Interviewer: The target is a type II toxin-antitoxin system RelE/ParE family toxin from an unclassified Methanothrix.

Target sequence: MVLSRGASKALDKLETRTAKKTMGAMQEIQRDLLRQRPVVDILKIRGREEPPAYRLKLGGVRIEYLIFEDENTIYVERIFKRKGDSDYR

Starting nanobody, numbered sequentially along the chain: QVQLQESGGGLVQAGGSLRLSCAASGNISNIIAMGWYRQAPGKEREFVAGIFDEVAKYADSVKGRFTISRDNAKNTVYLQMNSLKPEDTAVYYCAAFDLSTAKKYWGQGTQVTVSS

Here is the predicted structure of the unmutated complex.
């Protein structure tokens, strides 16, 4: 698993519990590059086919990543909060 | 558009070394990965080594023998190939992935021949 510089910086700005949950989810996706689980929280990004791109929804956090299957790696392009989400909880 | 220029191929004896170079030019600001693939006669092209931003990845068949590195100032990737075997004989292709266009760009290839 490889994080972009922007994704790495965004991860560092998340609250510790949220950052750990986000990292755990990404590590699970890296472990299973063949998507065989229910995908309610994962959306394939249309028009991105080589390599395929996905968005994971994890609470108020969104993670966009690419799967480089032949190279056995995921590339985490962006980590961001959903517009309109609040951290006052 | 991205152009890739490969160099460094040739004939070498088993146990020998070669260093391949791939220089990228053109609209290169959004290249997030560069790497090497190879194709032997009658076989499909296979991944050899790649560098994603600053993280190197290797095919199992070359781990410990090949090293990929990147010179960002020159926009060049190198493949140091040590302890070469006849099985490493192939055309080696450089590739670069541009995130903004979602396209992989390929070089024309360089022949590596390892004699026993």
């Amino acid at each position: 698993m490889v994080l972009s510089r922007g994704a790495s910086k965004a991860l560092d700005k998340l609250e510790t519990r949220t950052a750990k949950k986000t990292m755990g989810a990404m590590q699970e996706i890296q472990r299973d590059l063949l998507r065989q689980r229910p995908v309610v929280d994962i959306l394939k990004i249309r028009g991105r086919e080589e390599p395929p791109a996905y968005r994971l929804k994890l609470g108020g956090v969104r993670i966009e990543y690419l799967i480089f299957e032949d190279e056995n790696t995921i590339y985490v392009e962006r980590i961001f909060k959903r517009k309109g989400d609040s951290d006052y909880r | 558009q991205v152009q890739l220029q490969e160099s460094g191929g040739g004939l070498v004896q088993a146990g020998g070394s070669l260093r391949l170079s791939c220089a990228a030019s053109g609209n290169i600001s959004n290249i997030i990965a560069m790497g090497w693939y190879r194709q032997a006669p009658g076989k499909e092209r296979e991944f050899v080594a790649g560098i994603f931003d600053e993280v190197a990845k290797y095919a199992d068949s070359v781990k410990g023998r090949f090293t990929i590195s990147r010179d960002n100032a020159k926009n060049t990737v190198y493949l140091q190939m040590n302890s070469l075997k006849p099985e490493d004989t192939a055309v080696y292709y450089c590739a670069a992935f541009d995130l903004s266009t979602a396209k992989k760009y390929w070089g024309q290839g360089t022949q590596v021949t390892v004699s026993s």

Designer: All structures and binding effects here are model predictions, not experimental findings.

Interviewer: In the model, does the binder mutation K57A tighten or loosen the complex?

Designer: It loosens the modelled complex. K57, in CDR2, only grazes the target's M1, V2 and T73, yet with alanine there is no reliable binding pose. Such light contacts don't explain the loss. The starting design remains the running best.

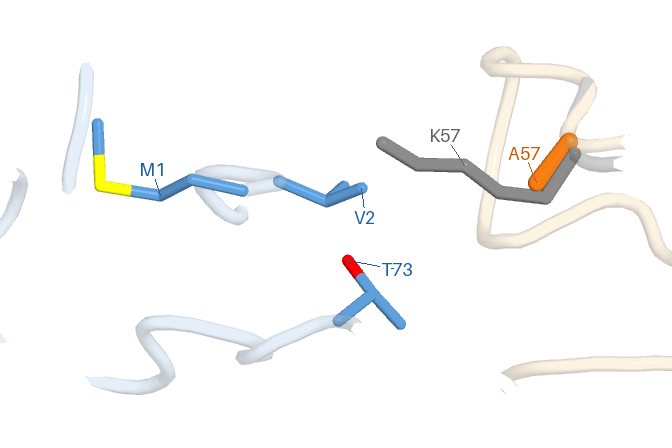
K57A near target M1, V2 and T73, with the old side chain gray, the new one orange and target residues blue. Throughout, dashed lines are the polar contacts of just the one model drawn; the text follows the consensus of the predictions, so the two can differ.

Interviewer: Tell me whether F52I gains or loses predicted affinity.

Designer: It gains predicted affinity and becomes the running best. Isoleucine keeps this CDR2 position against target V2, F68, E71 and T73. Around it, binder A33 reaches F68, framework Y37 moves its hydrogen bond from E71 to D70, and D53 loses its bond to Y75. A smaller hydrophobic side chain may let the surfaces settle together better.

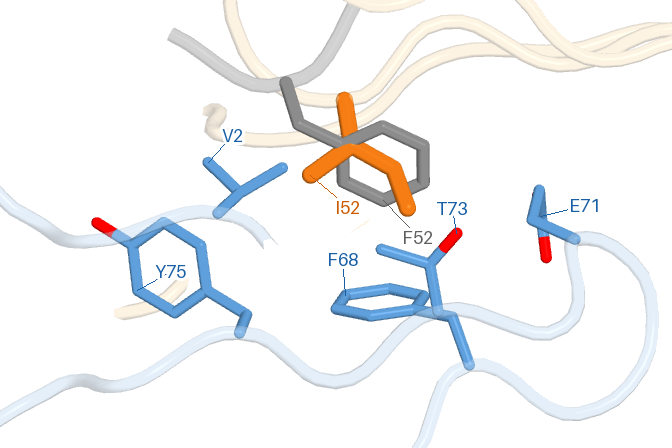
F52I beside target V2, F68, E71, T73 and Y75.

Interviewer: Is the predicted effect of D53L positive, negative or null?

Designer: Essentially null, so D53 stays. Leucine at this CDR2 position keeps the contact with target V2 and adds Y75, while binder I52 loses T73. The aspartate's charge appears dispensable.

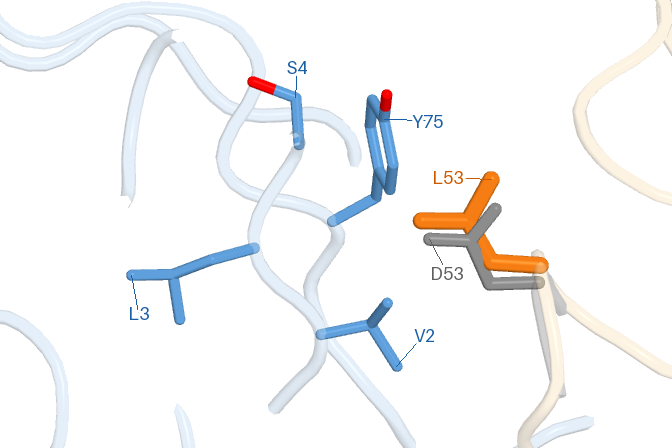
D53L near target V2, L3, S4 and Y75.

Interviewer: Rate F97G in the model: helps, hurts or neutral?

Designer: It hurts predicted binding. F97, in CDR3, covers a hydrophobic patch of target P51, L66 and F68, where glycine makes no lasting contact. Binder I32 also loses F68, and L99 shifts from E77 to L66. Uncovering that patch is the likely cost.

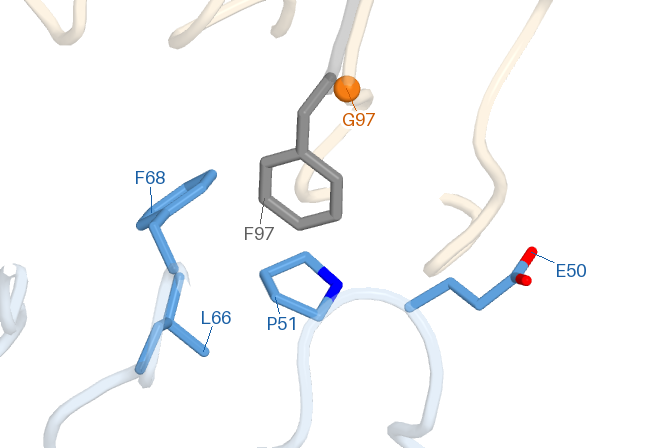
F97G beside target E50, P51, L66 and F68.

Interviewer: Does L99H tighten or loosen the modelled complex?

Designer: It loosens it greatly. L99, in CDR3, rests against target E77. Histidine hydrogen-bonds to that glutamate instead, and binder F97 picks up E50. I infer that the new bond cannot make up for losing leucine's fit.

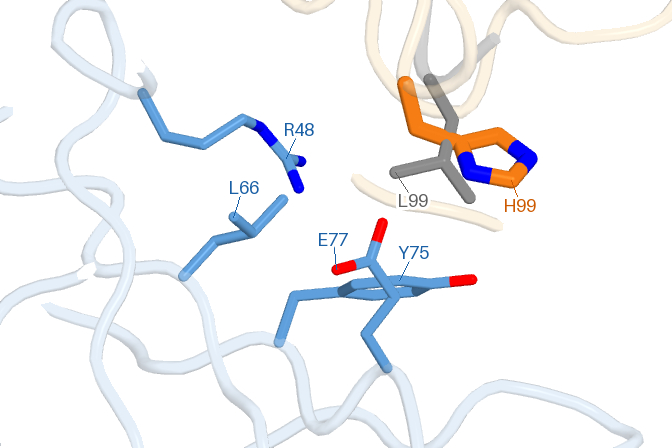
L99H with target R48, L66, Y75 and E77.

Interviewer: Does V55P/L99I gain or lose affinity?

Designer: It is predicted to lose affinity. I99 touches target L66 and Y75 as well as E77, but proline at CDR2 position 55 gives up valine's contact with target V2. Proline also restricts the backbone, though either mutation could be responsible.

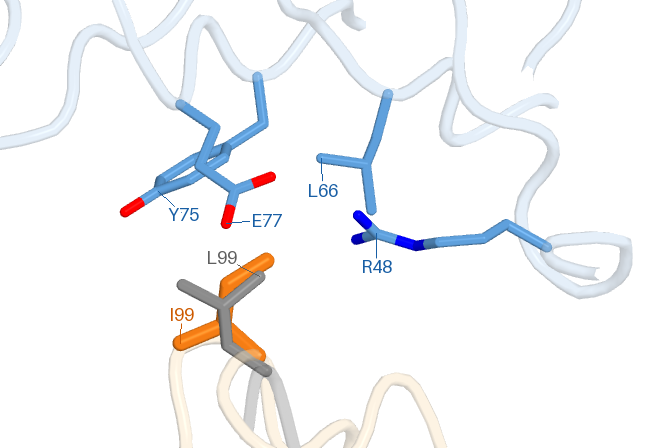
The L99I part of the variant, with target R48, L66, Y75 and E77.

Interviewer: Is the computed effect of L99F positive, negative or null?

Designer: Strongly negative. Phenylalanine still meets target E77, and its backbone hydrogen-bonds to R48. Binder F97 gains E50, while I52 exchanges T73 for Y75. These contacts don't account for the drop, but the histidine and phenylalanine results together suggest that rings fit poorly here.

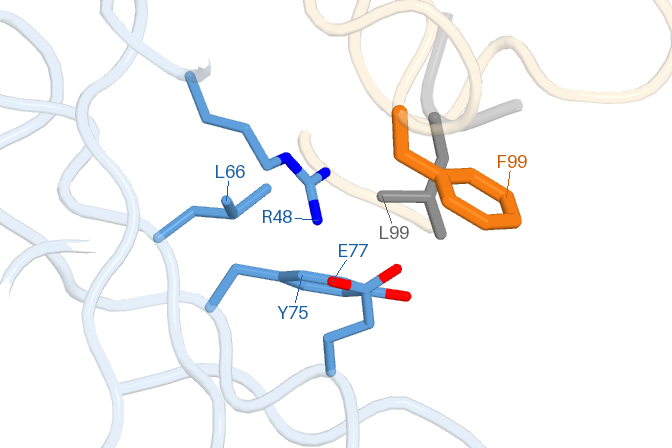
L99F with target R48, L66, Y75 and E77.

Interviewer: How does the model rate V55I?

Designer: Neutral, so V55 stays. Both side chains touch target V2, and isoleucine's extra carbon finds no new partner.

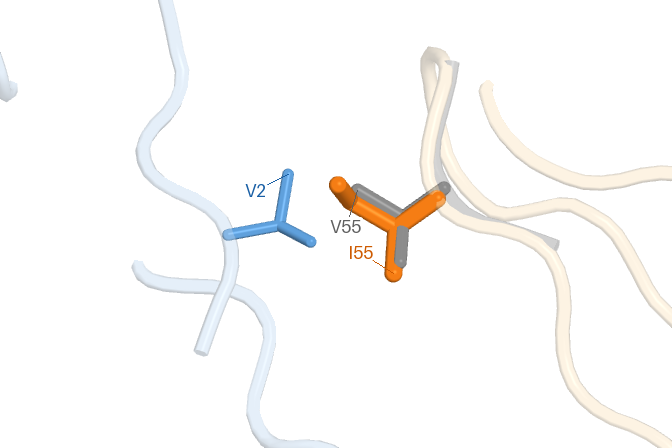
V55I next to target V2.

Interviewer: Does I52T make the predicted complex tighter or looser?

Designer: Much looser, and the model cannot place the binder with confidence. I52 sits among target V2, F68, E71 and T73. Threonine is similarly branched but shorter and polar, so it probably leaves too little hydrophobic surface there.

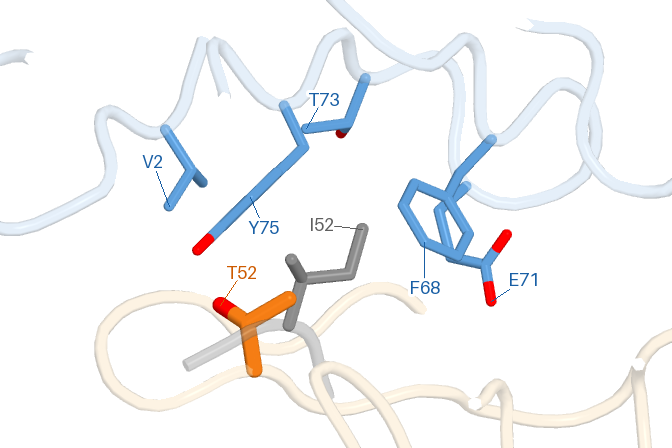
I52T laid onto the earlier design's pose, with target V2, F68, E71, T73 and Y75.

Interviewer: Tell me whether A33Y/A102R gains or loses affinity.

Designer: It gains affinity in the model and becomes the running best. In CDR1, tyrosine keeps alanine's contact with target F68 and adds a hydrogen bond to E71. In CDR3, arginine keeps the contact with target R48 and forms a salt bridge with E77, although it brings two positive charges close together. Binder L99 gains Y75, and F97 loses F68. Both mutations give a target glutamate a partner, but this variant cannot divide the credit.

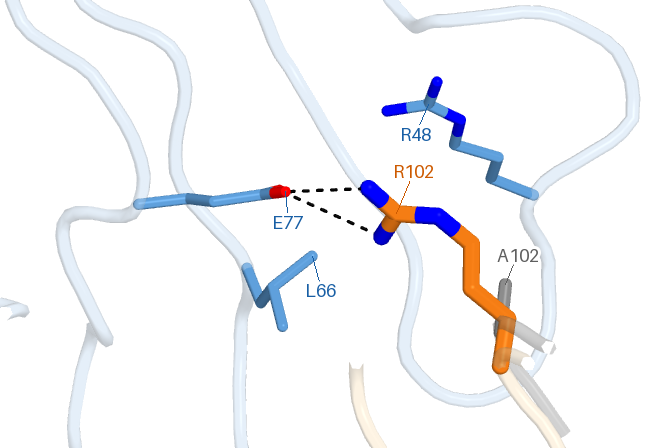
The A102R part of the variant, with target R48, L66 and E77.

Interviewer: Is G50K positive, negative or null for predicted affinity?

Designer: Heavily negative, with no dependable pose. G50, in CDR2, just brushes target E71. Lysine could in principle pair with that glutamate, but there may be no room for a long side chain.

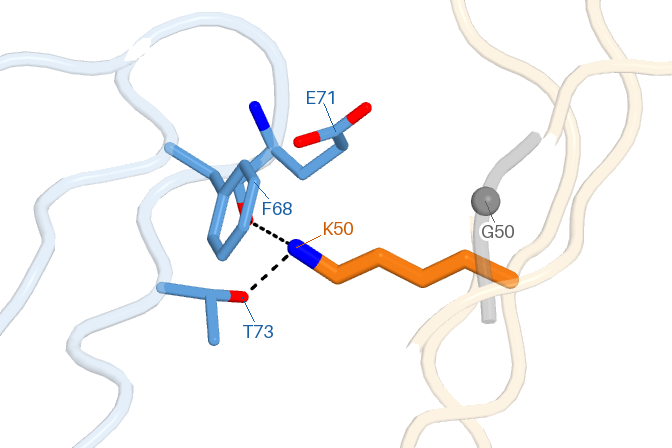
G50K near target F68, E71 and T73.

Interviewer: Rate Y33F: helps, hurts or neutral?

Designer: It hurts predicted affinity. The ring still lies against target F68 and E71, but the hydrogen bond to E71 goes. Binder Y37 switches its bond from D70 to E71, and L99 loses Y75, among other shifts. Since only a hydroxyl is removed, that group appears to matter.

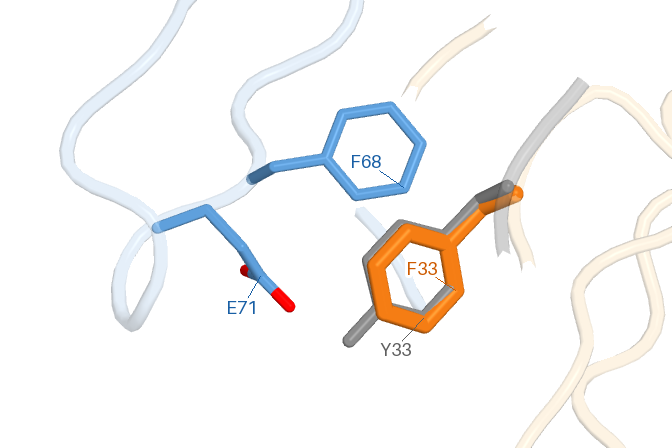
Y33F beside target F68 and E71.

Interviewer: In the model, does I52Y tighten or loosen the complex?

Designer: It loosens it sharply. Tyrosine keeps target V2, F68, T73 and Y75 but loses E71. Binder Y33 loses E71 too, and I32 loses F68, despite new hydrogen bonds from Y37 to E71 and D53 to Y75. As with the original phenylalanine, a ring seems too bulky here.

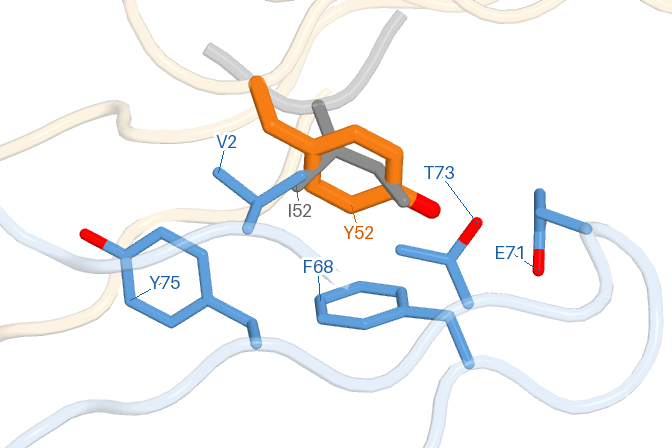
I52Y among target V2, F68, E71, T73 and Y75.

Interviewer: Does I32R/F97D gain or lose predicted affinity?

Designer: It loses a great deal, and no convincing pose emerges. In the running best, CDR1's I32 lies against target F68 and Y75, and F97 against P51 and L66. Both mutations put charge on largely hydrophobic surface, a plausible cause, though their effects are not separated here.

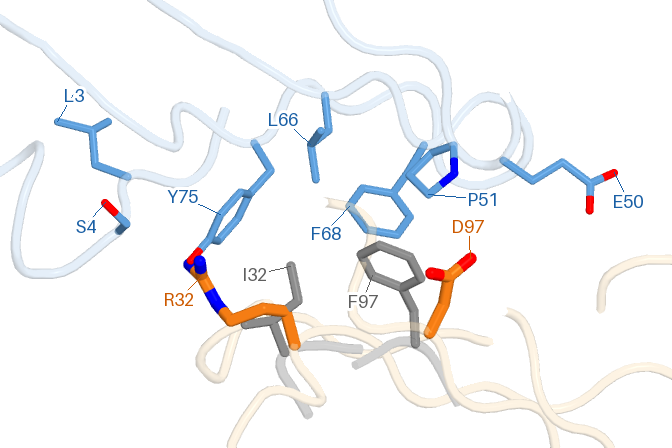
I32R/F97D laid onto the earlier design's pose, with target P51, L66, F68 and Y75 among the residues drawn.

Interviewer: Is the expected effect of Y33R/R102K positive, negative or null?

Designer: Negative. R33 still touches target F68 and replaces the hydrogen bond to E71 with a salt bridge. K102 retains arginine's contacts with R48 and E77, and binder F97 regains F68. The contacts offer no clear explanation, and neither mutation can be singled out.

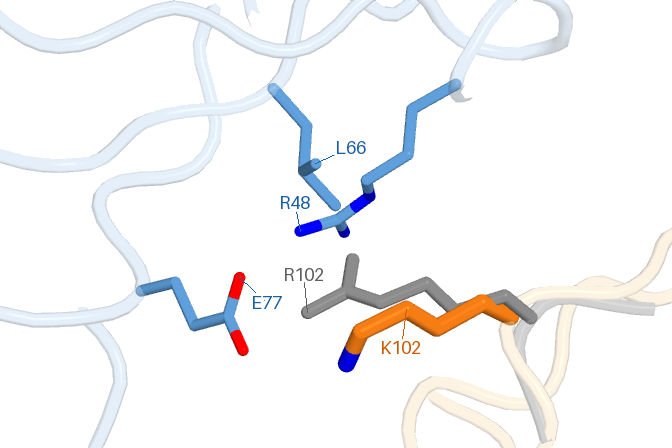
The R102K part of the variant, with target R48, L66 and E77.

Interviewer: Does I32R alone help, hurt or make no difference?

Designer: It hurts predicted binding badly. Arginine loses target F68 and only skims Y75. Binder F97 regains F68, but L99 loses Y75. Those two target rings seem to favor a hydrophobic neighbor. This mutation suffices for a large loss, so the previous double mutation with F97D says little about aspartate at 97.

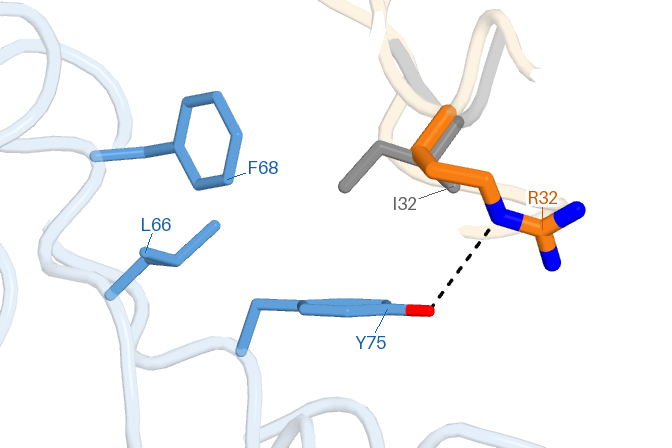
I32R near target L66, F68 and Y75.

Interviewer: Does D53E tighten or loosen the modelled complex?

Designer: Neither appreciably, so D53 stays. The longer glutamate keeps target V2 and reaches Y75 with a hydrogen bond. That bond may merely replace one to water. With leucine also neutral earlier, this position looks tolerant.

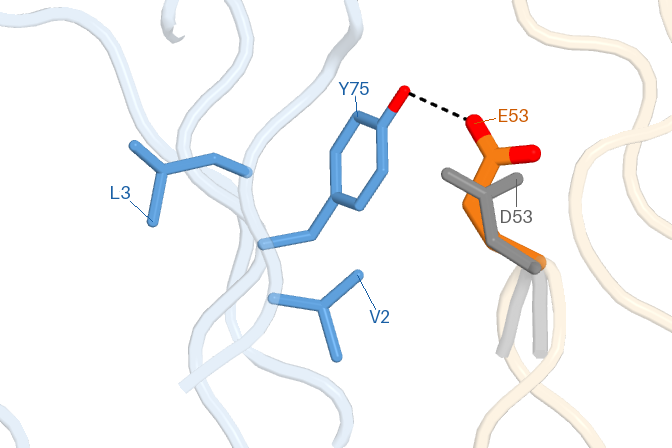
D53E near target V2, L3 and Y75.

Interviewer: Tell me whether Y33V gains or loses affinity.

Designer: It loses computed affinity. Valine touches target F68 but no longer reaches E71. Binder F97 regains F68, while D53 loses V2 and L99 loses Y75. Like the phenylalanine result, this suggests that the bond to E71 contributes.

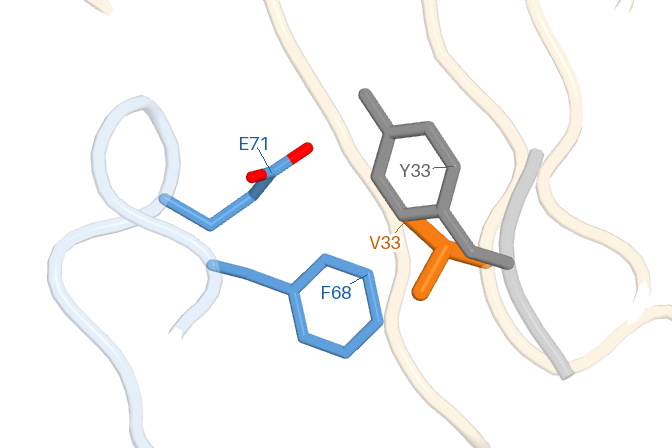
Y33V beside target F68 and E71.

Interviewer: Is Y33W/R102N positive, negative or null in the model?

Designer: Negative. Tryptophan preserves the contacts with target F68 and E71, including the hydrogen bond. Asparagine hydrogen-bonds to target R48 and the G47 backbone but gives up the E77 salt bridge, and binder L99 loses Y75. The missing salt bridge could be the cause, but so could tryptophan's bulk.

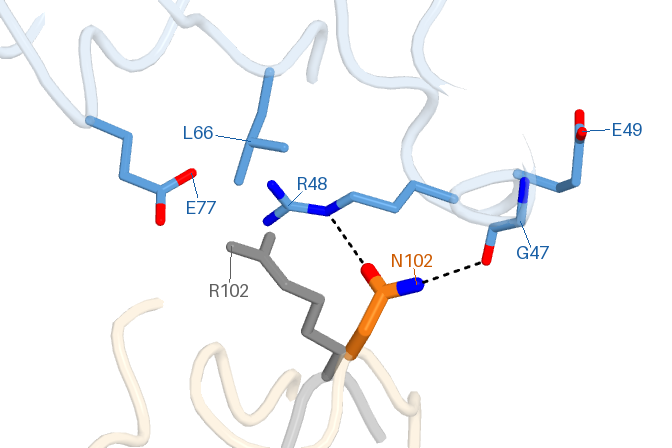
The R102N part of the variant, with target G47, R48, E49, L66 and E77.

Interviewer: Which design is best overall?

Designer: The one carrying A33Y/F52I/A102R. Its predicted binding is far better than the starting design's, with moderate confidence in the modelled interface.

Final sequence: QVQLQESGGGLVQAGGSLRLSCAASGNISNIIYMGWYRQAPGKEREFVAGIIDEVAKYADSVKGRFTISRDNAKNTVYLQMNSLKPEDTAVYYCAAFDLSTRKKYWGQGTQVTVSS

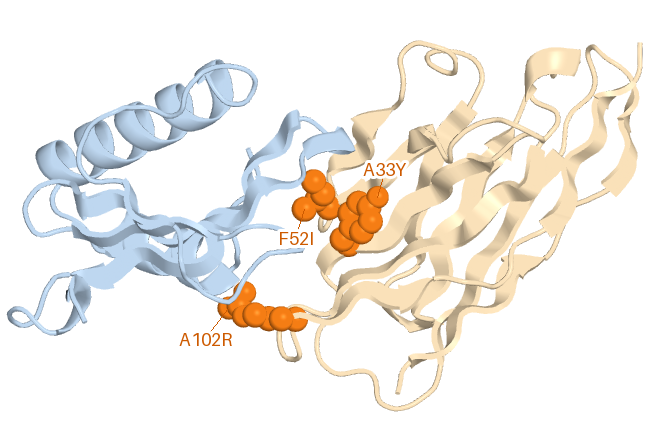
The whole final complex, with the target pale blue, the binder pale orange and side chains that differ from the start as orange spheres.

Interviewer: What does this target want from a binder?

Designer: The predictions favor well-fitted hydrophobic side chains on its strand surface and the adjoining loops. That means isoleucine at binder position 52 among target V2, F68, T73 and Y75, I32 against F68 and Y75, F97 over P51 and L66, and L99 beside Y75 and E77.

They also favor partners for the nearby acidic residues. Binder Y33 hydrogen-bonds to target E71, Y37 bonds to D70, and R102 pairs with E77, although the arginine's own contribution is never isolated. G50 and K57 are best kept, while position 53 has some freedom and 55 accepts valine or isoleucine.

The predictions disfavor rings at 52 or 99, threonine at 52, arginine at 32, lysine at 50 and stripping the side chain from 97. An added hydrogen bond or salt bridge does not by itself improve predicted affinity, and seems useful only when the side chain also fits.